Interviewer: What is the target, and where does the binder sit?

Designer: It is an IS200/IS605 family transposase from the Patescibacteria group, or possibly one domain of it. A 63-residue minibinder lays its second and third helices across the target's strands, nearby loops and a helical stretch. All structures and binding changes here are computed predictions, not observations.

Interviewer: The target sequence is MPNKVIWWHGAHSTHRLLYHIVFVPKYRRAVLRGKLTRRIYQLWYECCKVNKWYIHELQILPDHVHMLIQLPPTITPAKAIQYLKSGSSRVIRREYPELEEWLWGDSLWQDGYFAETVGRTNEEAMRQYIRKQWEAEPSSSSGL

The starting binder, our first lead, is MSRAEELERKIIRKSRYLTYAEFLKLFAEIRQAYRRGEISWREFRRLIRRLFRAKAEYKRRNQ

Predicted complex (target, then binder):
Amino acid sequence: MPNKVIWWHGAHSTHRLLYHIVFVPKYRRAVLRGKLTRRIYQLWYECCKVNKWYIHELQILPDHVHMLIQLPPTITPAKAIQYLKSGSSRVIRREYPELEEWLWGDSLWQDGYFAETVGRTNEEAMRQYIRKQWEAEPSSSSGL
Amino acid sequence: MSRAEELERKIIRKSRYLTYAEFLKLFAEIRQAYRRGEISWREFRRLIRRLFRAKAEYKRRNQ
């Protein structure tokens, strides 16, 4: 069952701000399978827990990241994305110093992002779209 | 014309009316071209950055 986006309440506000976010790694090697990918998942979920953001869907693929995230009105998507990118890059580079052989102090992530608001009428379709990104990739490759 | 050049021209052509649905279609097309080996990683990254800029520009003009 898909998780539904719930309304959040502040002292004088009620909001439901949901965003589809896409960005890509700077280097092909930076989006690694296994431990690095799992670590990035952990970092972003923890970042969201600390900041009271909520990730509804997340797919980290070798060539891009798809995210459906709920944010309070007090932060812009641009700023939230900056925190996710810079935080993950900083921690990963510290924990895996061998990556500096090709990163040279650079970010894991390319500059730029896509962000679009997701309304109630297309929320479920977007959840399915994001969930199927990696499933479609194997099927598309083998179905050629 | 190379596949990268075709996709770049398509981004330019679509930039005047780059709806959410059109963005998703273009993103998928560029991604598939990369997965099929038709474009390099460097070309993929450049095209995606151009697509992101085109979408941001479209939204700015139409707000």
């Amino acid at each position: 069952m898909p998780n539904k986006v719930i309304w959040w309440h502040g002292a004088h506000s009620t909001h439901r701000l949901l965003y589809h976010i896409v960005f890509v790694p700077k280097y092909r090697r930076a989006v690694l399978r296994g431990k690095l990918t799992r670590r990035i998942y952990q970092l972003w979920y923890e970042c969201c827990k600390v900041n009271k953001w909520y990730i509804h869907e997340l797919q980290i693929l070798p060539d891009h990241v798809h995210m459906l995230i709920q944010l309070p009105p007090t932060i812009t998507p641009a700023k939230a994305i900056q925190y996710l990118k810079s935080g993950s890059s900083r921690v990963i580079r510290r924990e895996y110093p061998e990556l500096e052989e090709w990163l040279w102090g650079d970010s894991l992530w390319q500059d730029g992002y896509f962000a679009e608001t997701v309304g109630r009428t297309n929320e479920e379709a977007m959840r399915q779209y994001i969930r199927k990104q990696w499933e479609a990739e194997p099927s598309s490759s083998s179905g050629l | 014309m190379s596949r990268a050049e075709e996709l770049e021209r398509k981004i330019i052509r679509k930039s005047r009316y780059l709806t959410y649905a059109e963005f998703l279609k273009l993103f998928a097309e560029i991604r598939q071209a990369y997965r099929r080996g038709e474009i390099s990683w460097r070309e993929f990254r450049r095209l995606i950055r151009r697509l992101f800029r085109a979408k941001a520009e479209y939204k700015r003009r139409n707000q």

What does the binder mutant Tyr20Glu+Arg49Tyr do?

Designer: Binder Tyr20, in helix 2, hydrogen-bonds to target His20 and rests against Phe114, Glu116 and Met126. Arg49, in helix 3, bonds to the backbone of target Asp111. Predicted affinity decreases sharply, and no reliable complex emerges. Glutamate beside Glu116 may be repelled, but either substitution could be responsible.

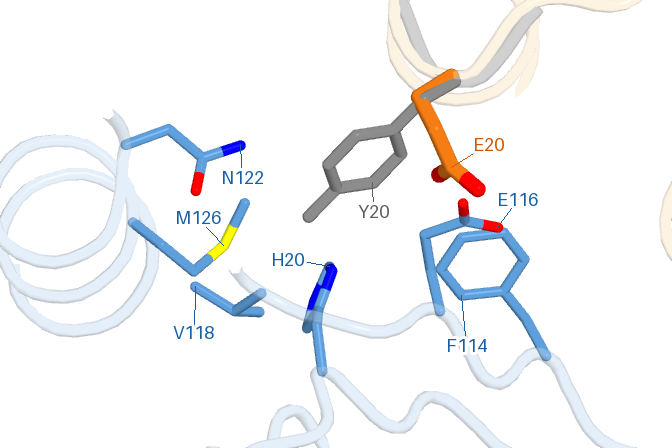
Tyr20Glu overlaid near target His20, Phe114 and Glu116, with the old side chain gray, the new orange and target residues blue. Only one of the repeated predictions is pictured each time, with dashes for its possible hydrogen bonds; only those that persist from model to model count as bonds in the text.

Interviewer: And Phe23Arg?

Designer: The binder's Phe23, in helix 2, leans on target Phe114. The mutant is predicted to bind worse, with its placement uncertain. A charged side chain probably suits that aromatic contact poorly.

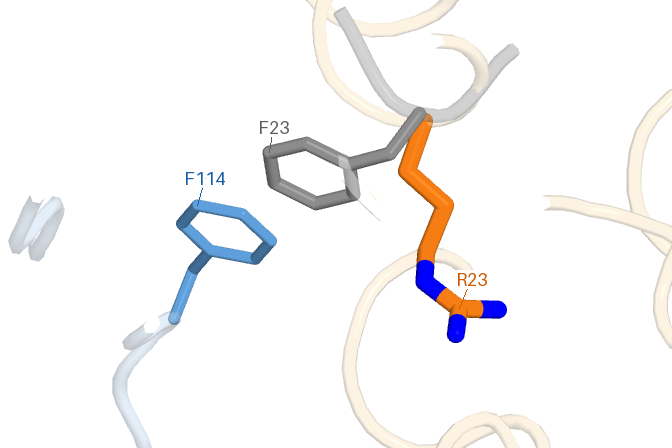
Phe23Arg overlaid beside target Phe114.

Interviewer: What about Arg35Val+Arg49Tyr?

Designer: Arg35, in helix 2, forms a salt bridge with target Glu137, and Arg49 has its backbone bond to Asp111. The pair is predicted to be very harmful. There is no dependable pose to inspect, though losing both polar links is a plausible cause.

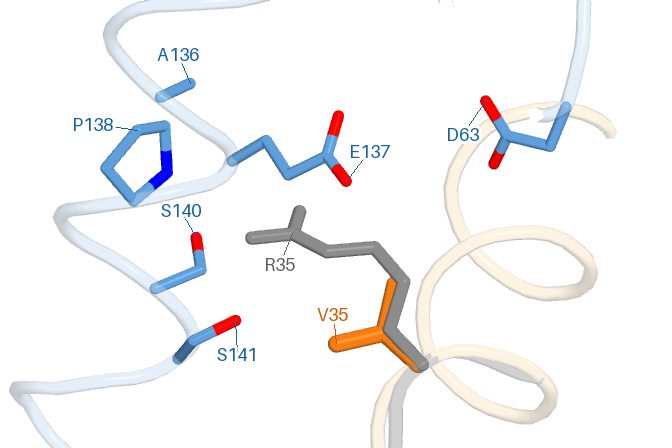
Arg35Val overlaid near target Asp63 and Glu137.

Interviewer: How does Arg45Leu+Phe52Glu fare?

Designer: Both sit in helix 3. Arg45 hydrogen-bonds to target Gln110 and the Lys26 backbone, while Phe52 covers target Val22, Phe23 and Gly112 through Phe114. Predicted affinity decreases, and the binding mode is unresolved. Burying a carboxylate in that largely nonpolar patch is probably costly, as may be losing arginine's bonds.

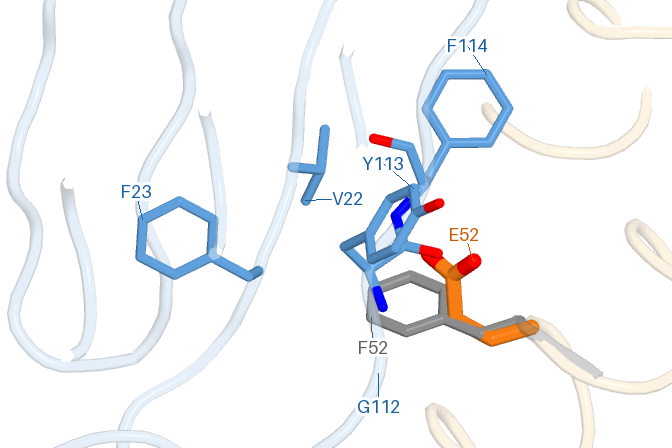
Phe52Glu overlaid near target Val22, Tyr113 and Phe114.

Interviewer: And Phe27Thr+Phe44Lys?

Designer: Phe27, in helix 2, contacts target Val22 and His64, while Phe44, in helix 3, meets Asp63. This is predicted to diminish binding greatly, leaving no trustworthy pose. Removing two rings may hollow out the interface.

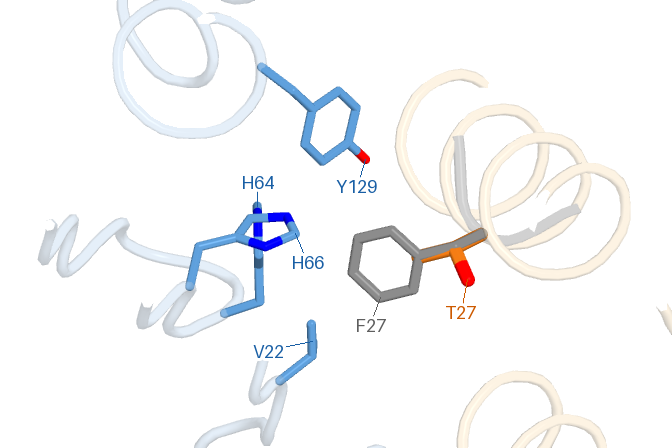
Phe27Thr overlaid near target Val22 and His64.

Interviewer: What about Phe27Ile alone?

Designer: It replaces the same ring against Val22 and His64, and is predicted to bind far worse, again without a settled placement. Hydrophobicity alone seems insufficient here: a short, branched side chain probably lacks the ring's reach and flat face.

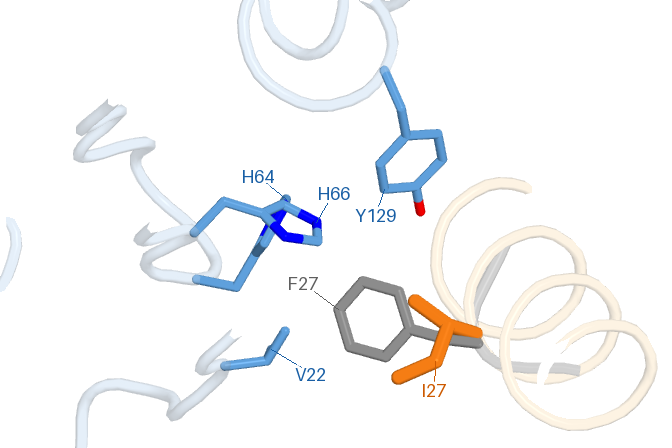
Phe27Ile overlaid near target Val22 and His64.

Interviewer: What happens with Phe23Pro+Leu24Tyr?

Designer: These helix 2 neighbors touch target Phe114 and Tyr129, respectively. Predicted affinity decreases steeply, and the new contacts cannot be trusted. Proline may disrupt the helix because it lacks a backbone hydrogen-bond donor, and tyrosine may add crowding.

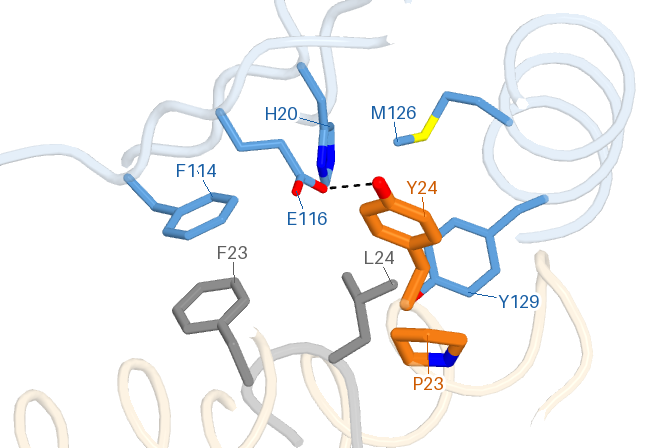
Phe23Pro+Leu24Tyr with target Phe114, Met126 and Tyr129.

Interviewer: And Tyr20Ala+Arg45Tyr?

Designer: Tyr20 bonds to target His20 amid Phe114, Glu116 and Met126, and Arg45 holds Lys26 and Gln110. The mutant is predicted to bind much worse, so the starting design remains the current lead. No clear pose forms, perhaps because both helices lose an anchor.

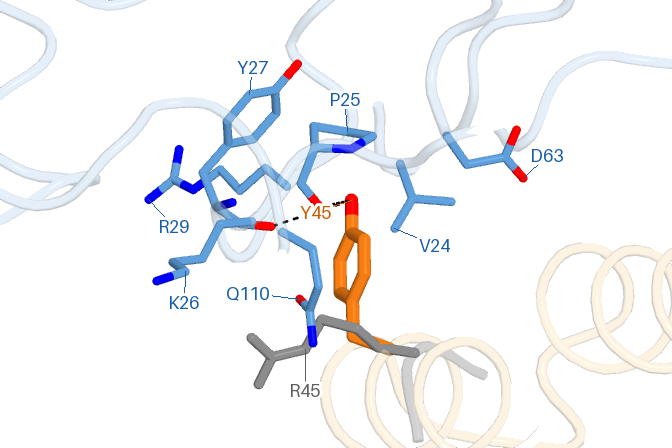
Arg45Tyr with target Lys26 and Gln110.

Interviewer: What does Lys55Arg do?

Designer: Lys55, in helix 3, lies against target Phe114. Predicted affinity increases, making this the current lead. Arginine keeps that contact and adds a salt bridge to target Glu116, which its longer side chain and broad charged tip probably reach more easily.

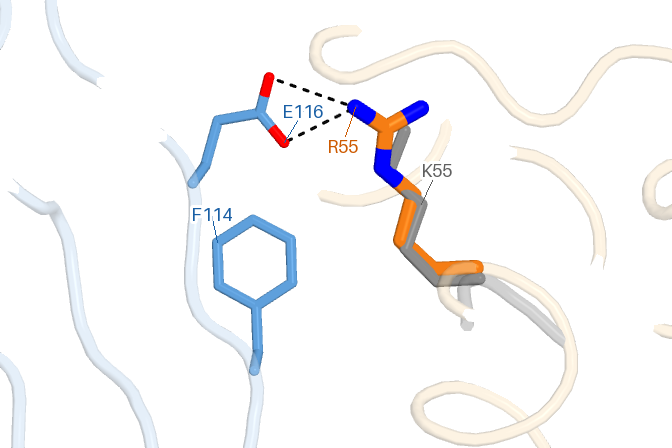
Lys55Arg with target Phe114 and Glu116.

Interviewer: How about Ala28Ser+Arg49Met?

Designer: Ala28, in helix 2, has no persistent target contact, and in the current lead Arg49 rests against target Gln110. The pair is predicted to be helpful, and both are carried forward. Methionine keeps the Gln110 contact, while serine finds no stable partner. Binder Tyr20 loses packing against His20, and Arg45's backbone loses its bond to Gln110. These contacts don't explain the gain.

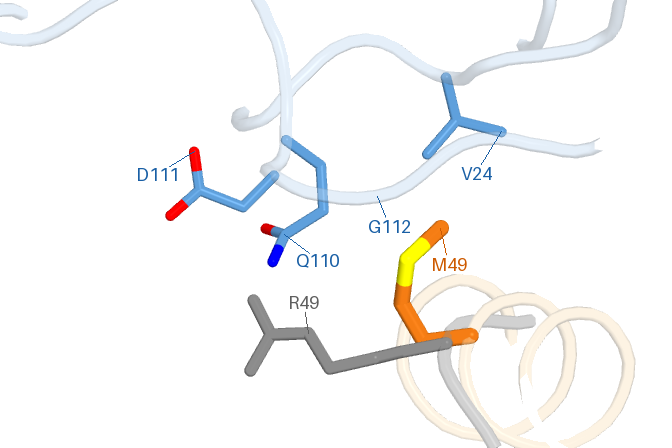
Arg49Met with target Gln110 and Asp111.

Interviewer: And Phe23His+Met49Ile?

Designer: Binder Phe23 meets target Phe114, and Met49 meets Gln110. Together the substitutions are predicted to diminish binding strongly. Both contacts persist and isoleucine adds target Gly112, but binder Phe52 loses the target's Phe23. Histidine's polarity or isoleucine's branching might unsettle the fit.

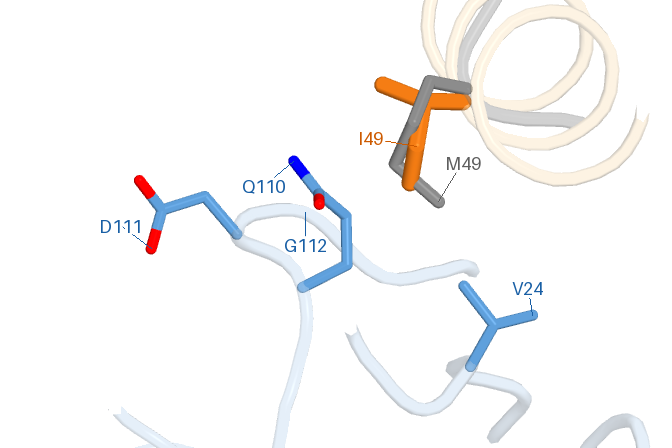
Met49Ile with target Gln110 and Gly112.

Interviewer: What about Leu24His?

Designer: Leu24 sits against target Tyr129. This mutant is predicted to bind worse, although histidine keeps the contact and adds a hydrogen bond to Tyr129. That bond may not repay the cost of stripping water from a polar ring.

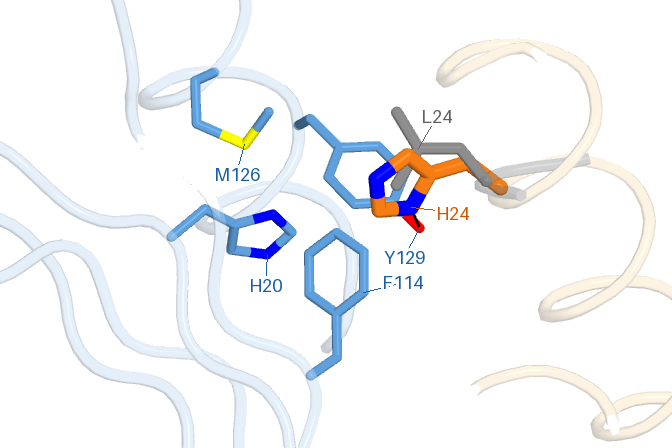
Leu24His with target Met126 and Tyr129.

Interviewer: How does Phe23Leu+Arg45Tyr fare?

Designer: Binder Phe23 touches target Phe114, while Arg45 contacts Gln110 and bonds to the Lys26 backbone. Predicted affinity decreases greatly. Leucine still meets Phe114, and tyrosine touches target Val24 and Gln110, but binder positions 45 and 41 both lose their bonds to Lys26. Binder Tyr20 also trades Phe114 packing for His20, and Met49 leaves Gln110. A looser grip on the Lys26 loop may contribute, though neither substitution is isolated.

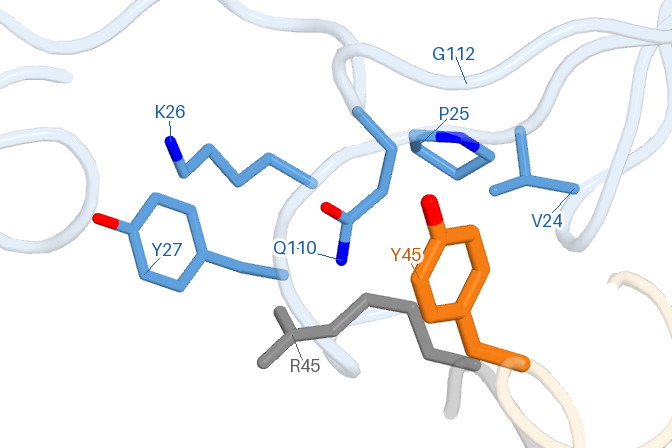
Arg45Tyr with target Val24, Lys26 and Gln110.

Interviewer: And Arg53Lys?

Designer: Arg53, in helix 3, makes no lasting target contact. The substitution is predicted to be harmless, leaving binding about the same, and is not kept. Lysine also has no partner and preserves the charge, which probably explains why little changes.

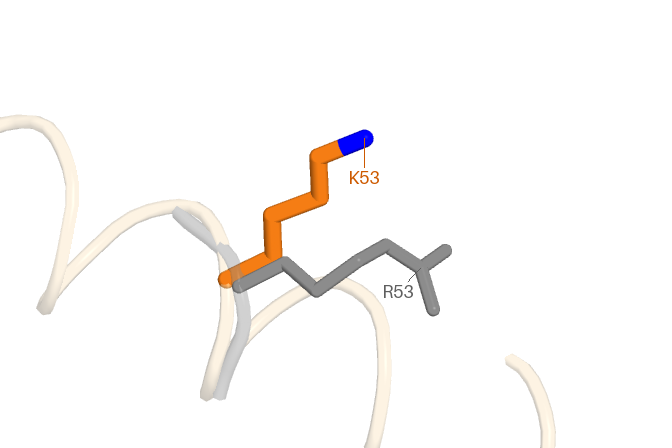
Arg53Lys, with no target residue close enough to draw.

Interviewer: What about Tyr34Ser+Arg35Glu?

Designer: In the current lead's helix 2, Tyr34 lies against target Asp63, while Arg35 bonds to the Ala136 backbone and touches Glu137 and Pro138. The pair is predicted to be very harmful. Serine only grazes target Arg28, and glutamate sits near the likewise negative Asp63. Binder Phe52 loses target Phe23, and Lys59 its bond to Ala115. Repulsion and lost packing may both matter.

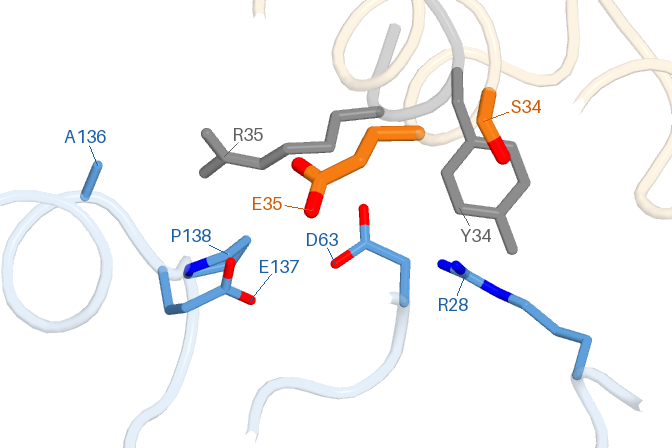
Tyr34Ser+Arg35Glu with target Arg28, Asp63 and Glu137.

Interviewer: And Ala21Ile+Arg31Leu?

Designer: Both are in helix 2. Ala21 has no regular target partner, whereas Arg31 touches target His64 and forms salt bridges with Asp63 and Glu137. This is predicted to boost binding and becomes the current lead. Isoleucine stays without a partner, while leucine contacts Asp63, His64 and Trp134. Binder Phe23 and Leu24 also gain target Trp134, and Lys25 gains Tyr129. A nonpolar cluster around Trp134 may outweigh the lost salt bridges, though neither substitution can take sole credit.

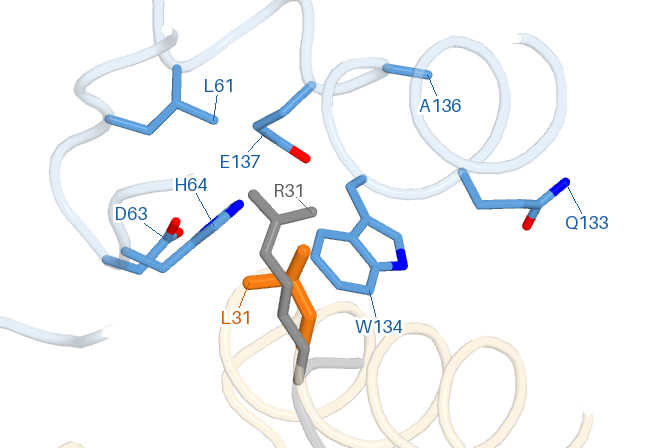
Arg31Leu with target Asp63, His64 and Trp134.

Interviewer: What does Lys25Tyr do?

Designer: Lys25, in helix 2, now rests against target Tyr129. Predicted affinity decreases sharply, with no credible pose. The ring may not fit, or the positive charge may matter.

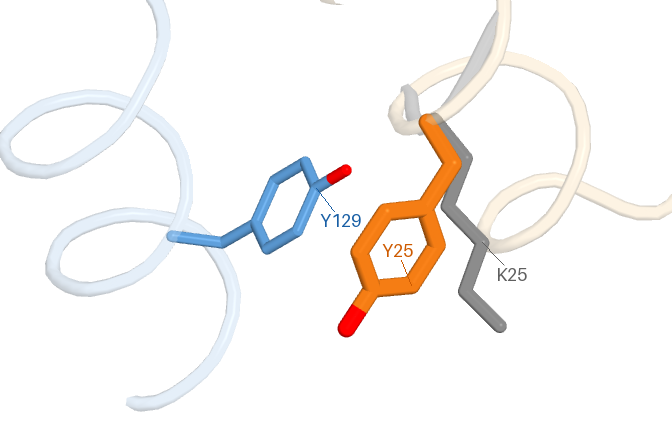
Lys25Tyr overlaid beside target Tyr129.

Interviewer: Which design is best overall?

Designer: The one carrying Ala21Ile+Ala28Ser+Arg31Leu+Arg49Met+Lys55Arg. It is predicted to bind far better than the start, with a confidently modelled interface in which Ser28 now hydrogen-bonds to target Trp134.

Its sequence is MSRAEELERKIIRKSRYLTYIEFLKLFSEILQAYRRGEISWREFRRLIMRLFRARAEYKRRNQ

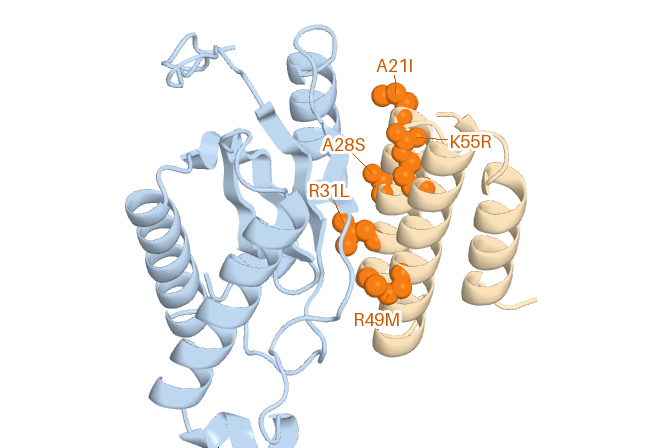
The final complex, with the target pale blue, the binder pale orange and changed side chains as orange spheres.

Interviewer: So what does this target want from a binder?

Designer: The predictions favor keeping aromatic rings at binder positions 20, 23, 27 and 52, over the target's strands around Val22 and Phe114. Single substitutions support this only at 23 and 27. They also favor leucines at 24 and 31 around target Trp134, with serine at 28 and methionine at 49 supported as a pair.

Around that core, they favor binder Trp41 and Arg45 bonding to the target's Lys26 backbone, Tyr34 against Arg28 and Asp63, and Lys25 beside Tyr129. Positive side chains suit the target's acids: Arg35 by Asp63, and Arg55 and Lys59 by Glu116. The predictions disfavor shrinking the core rings, putting polar groups at 23 or 24 and, judging from paired substitutions, introducing interface glutamates or a mid-helix proline.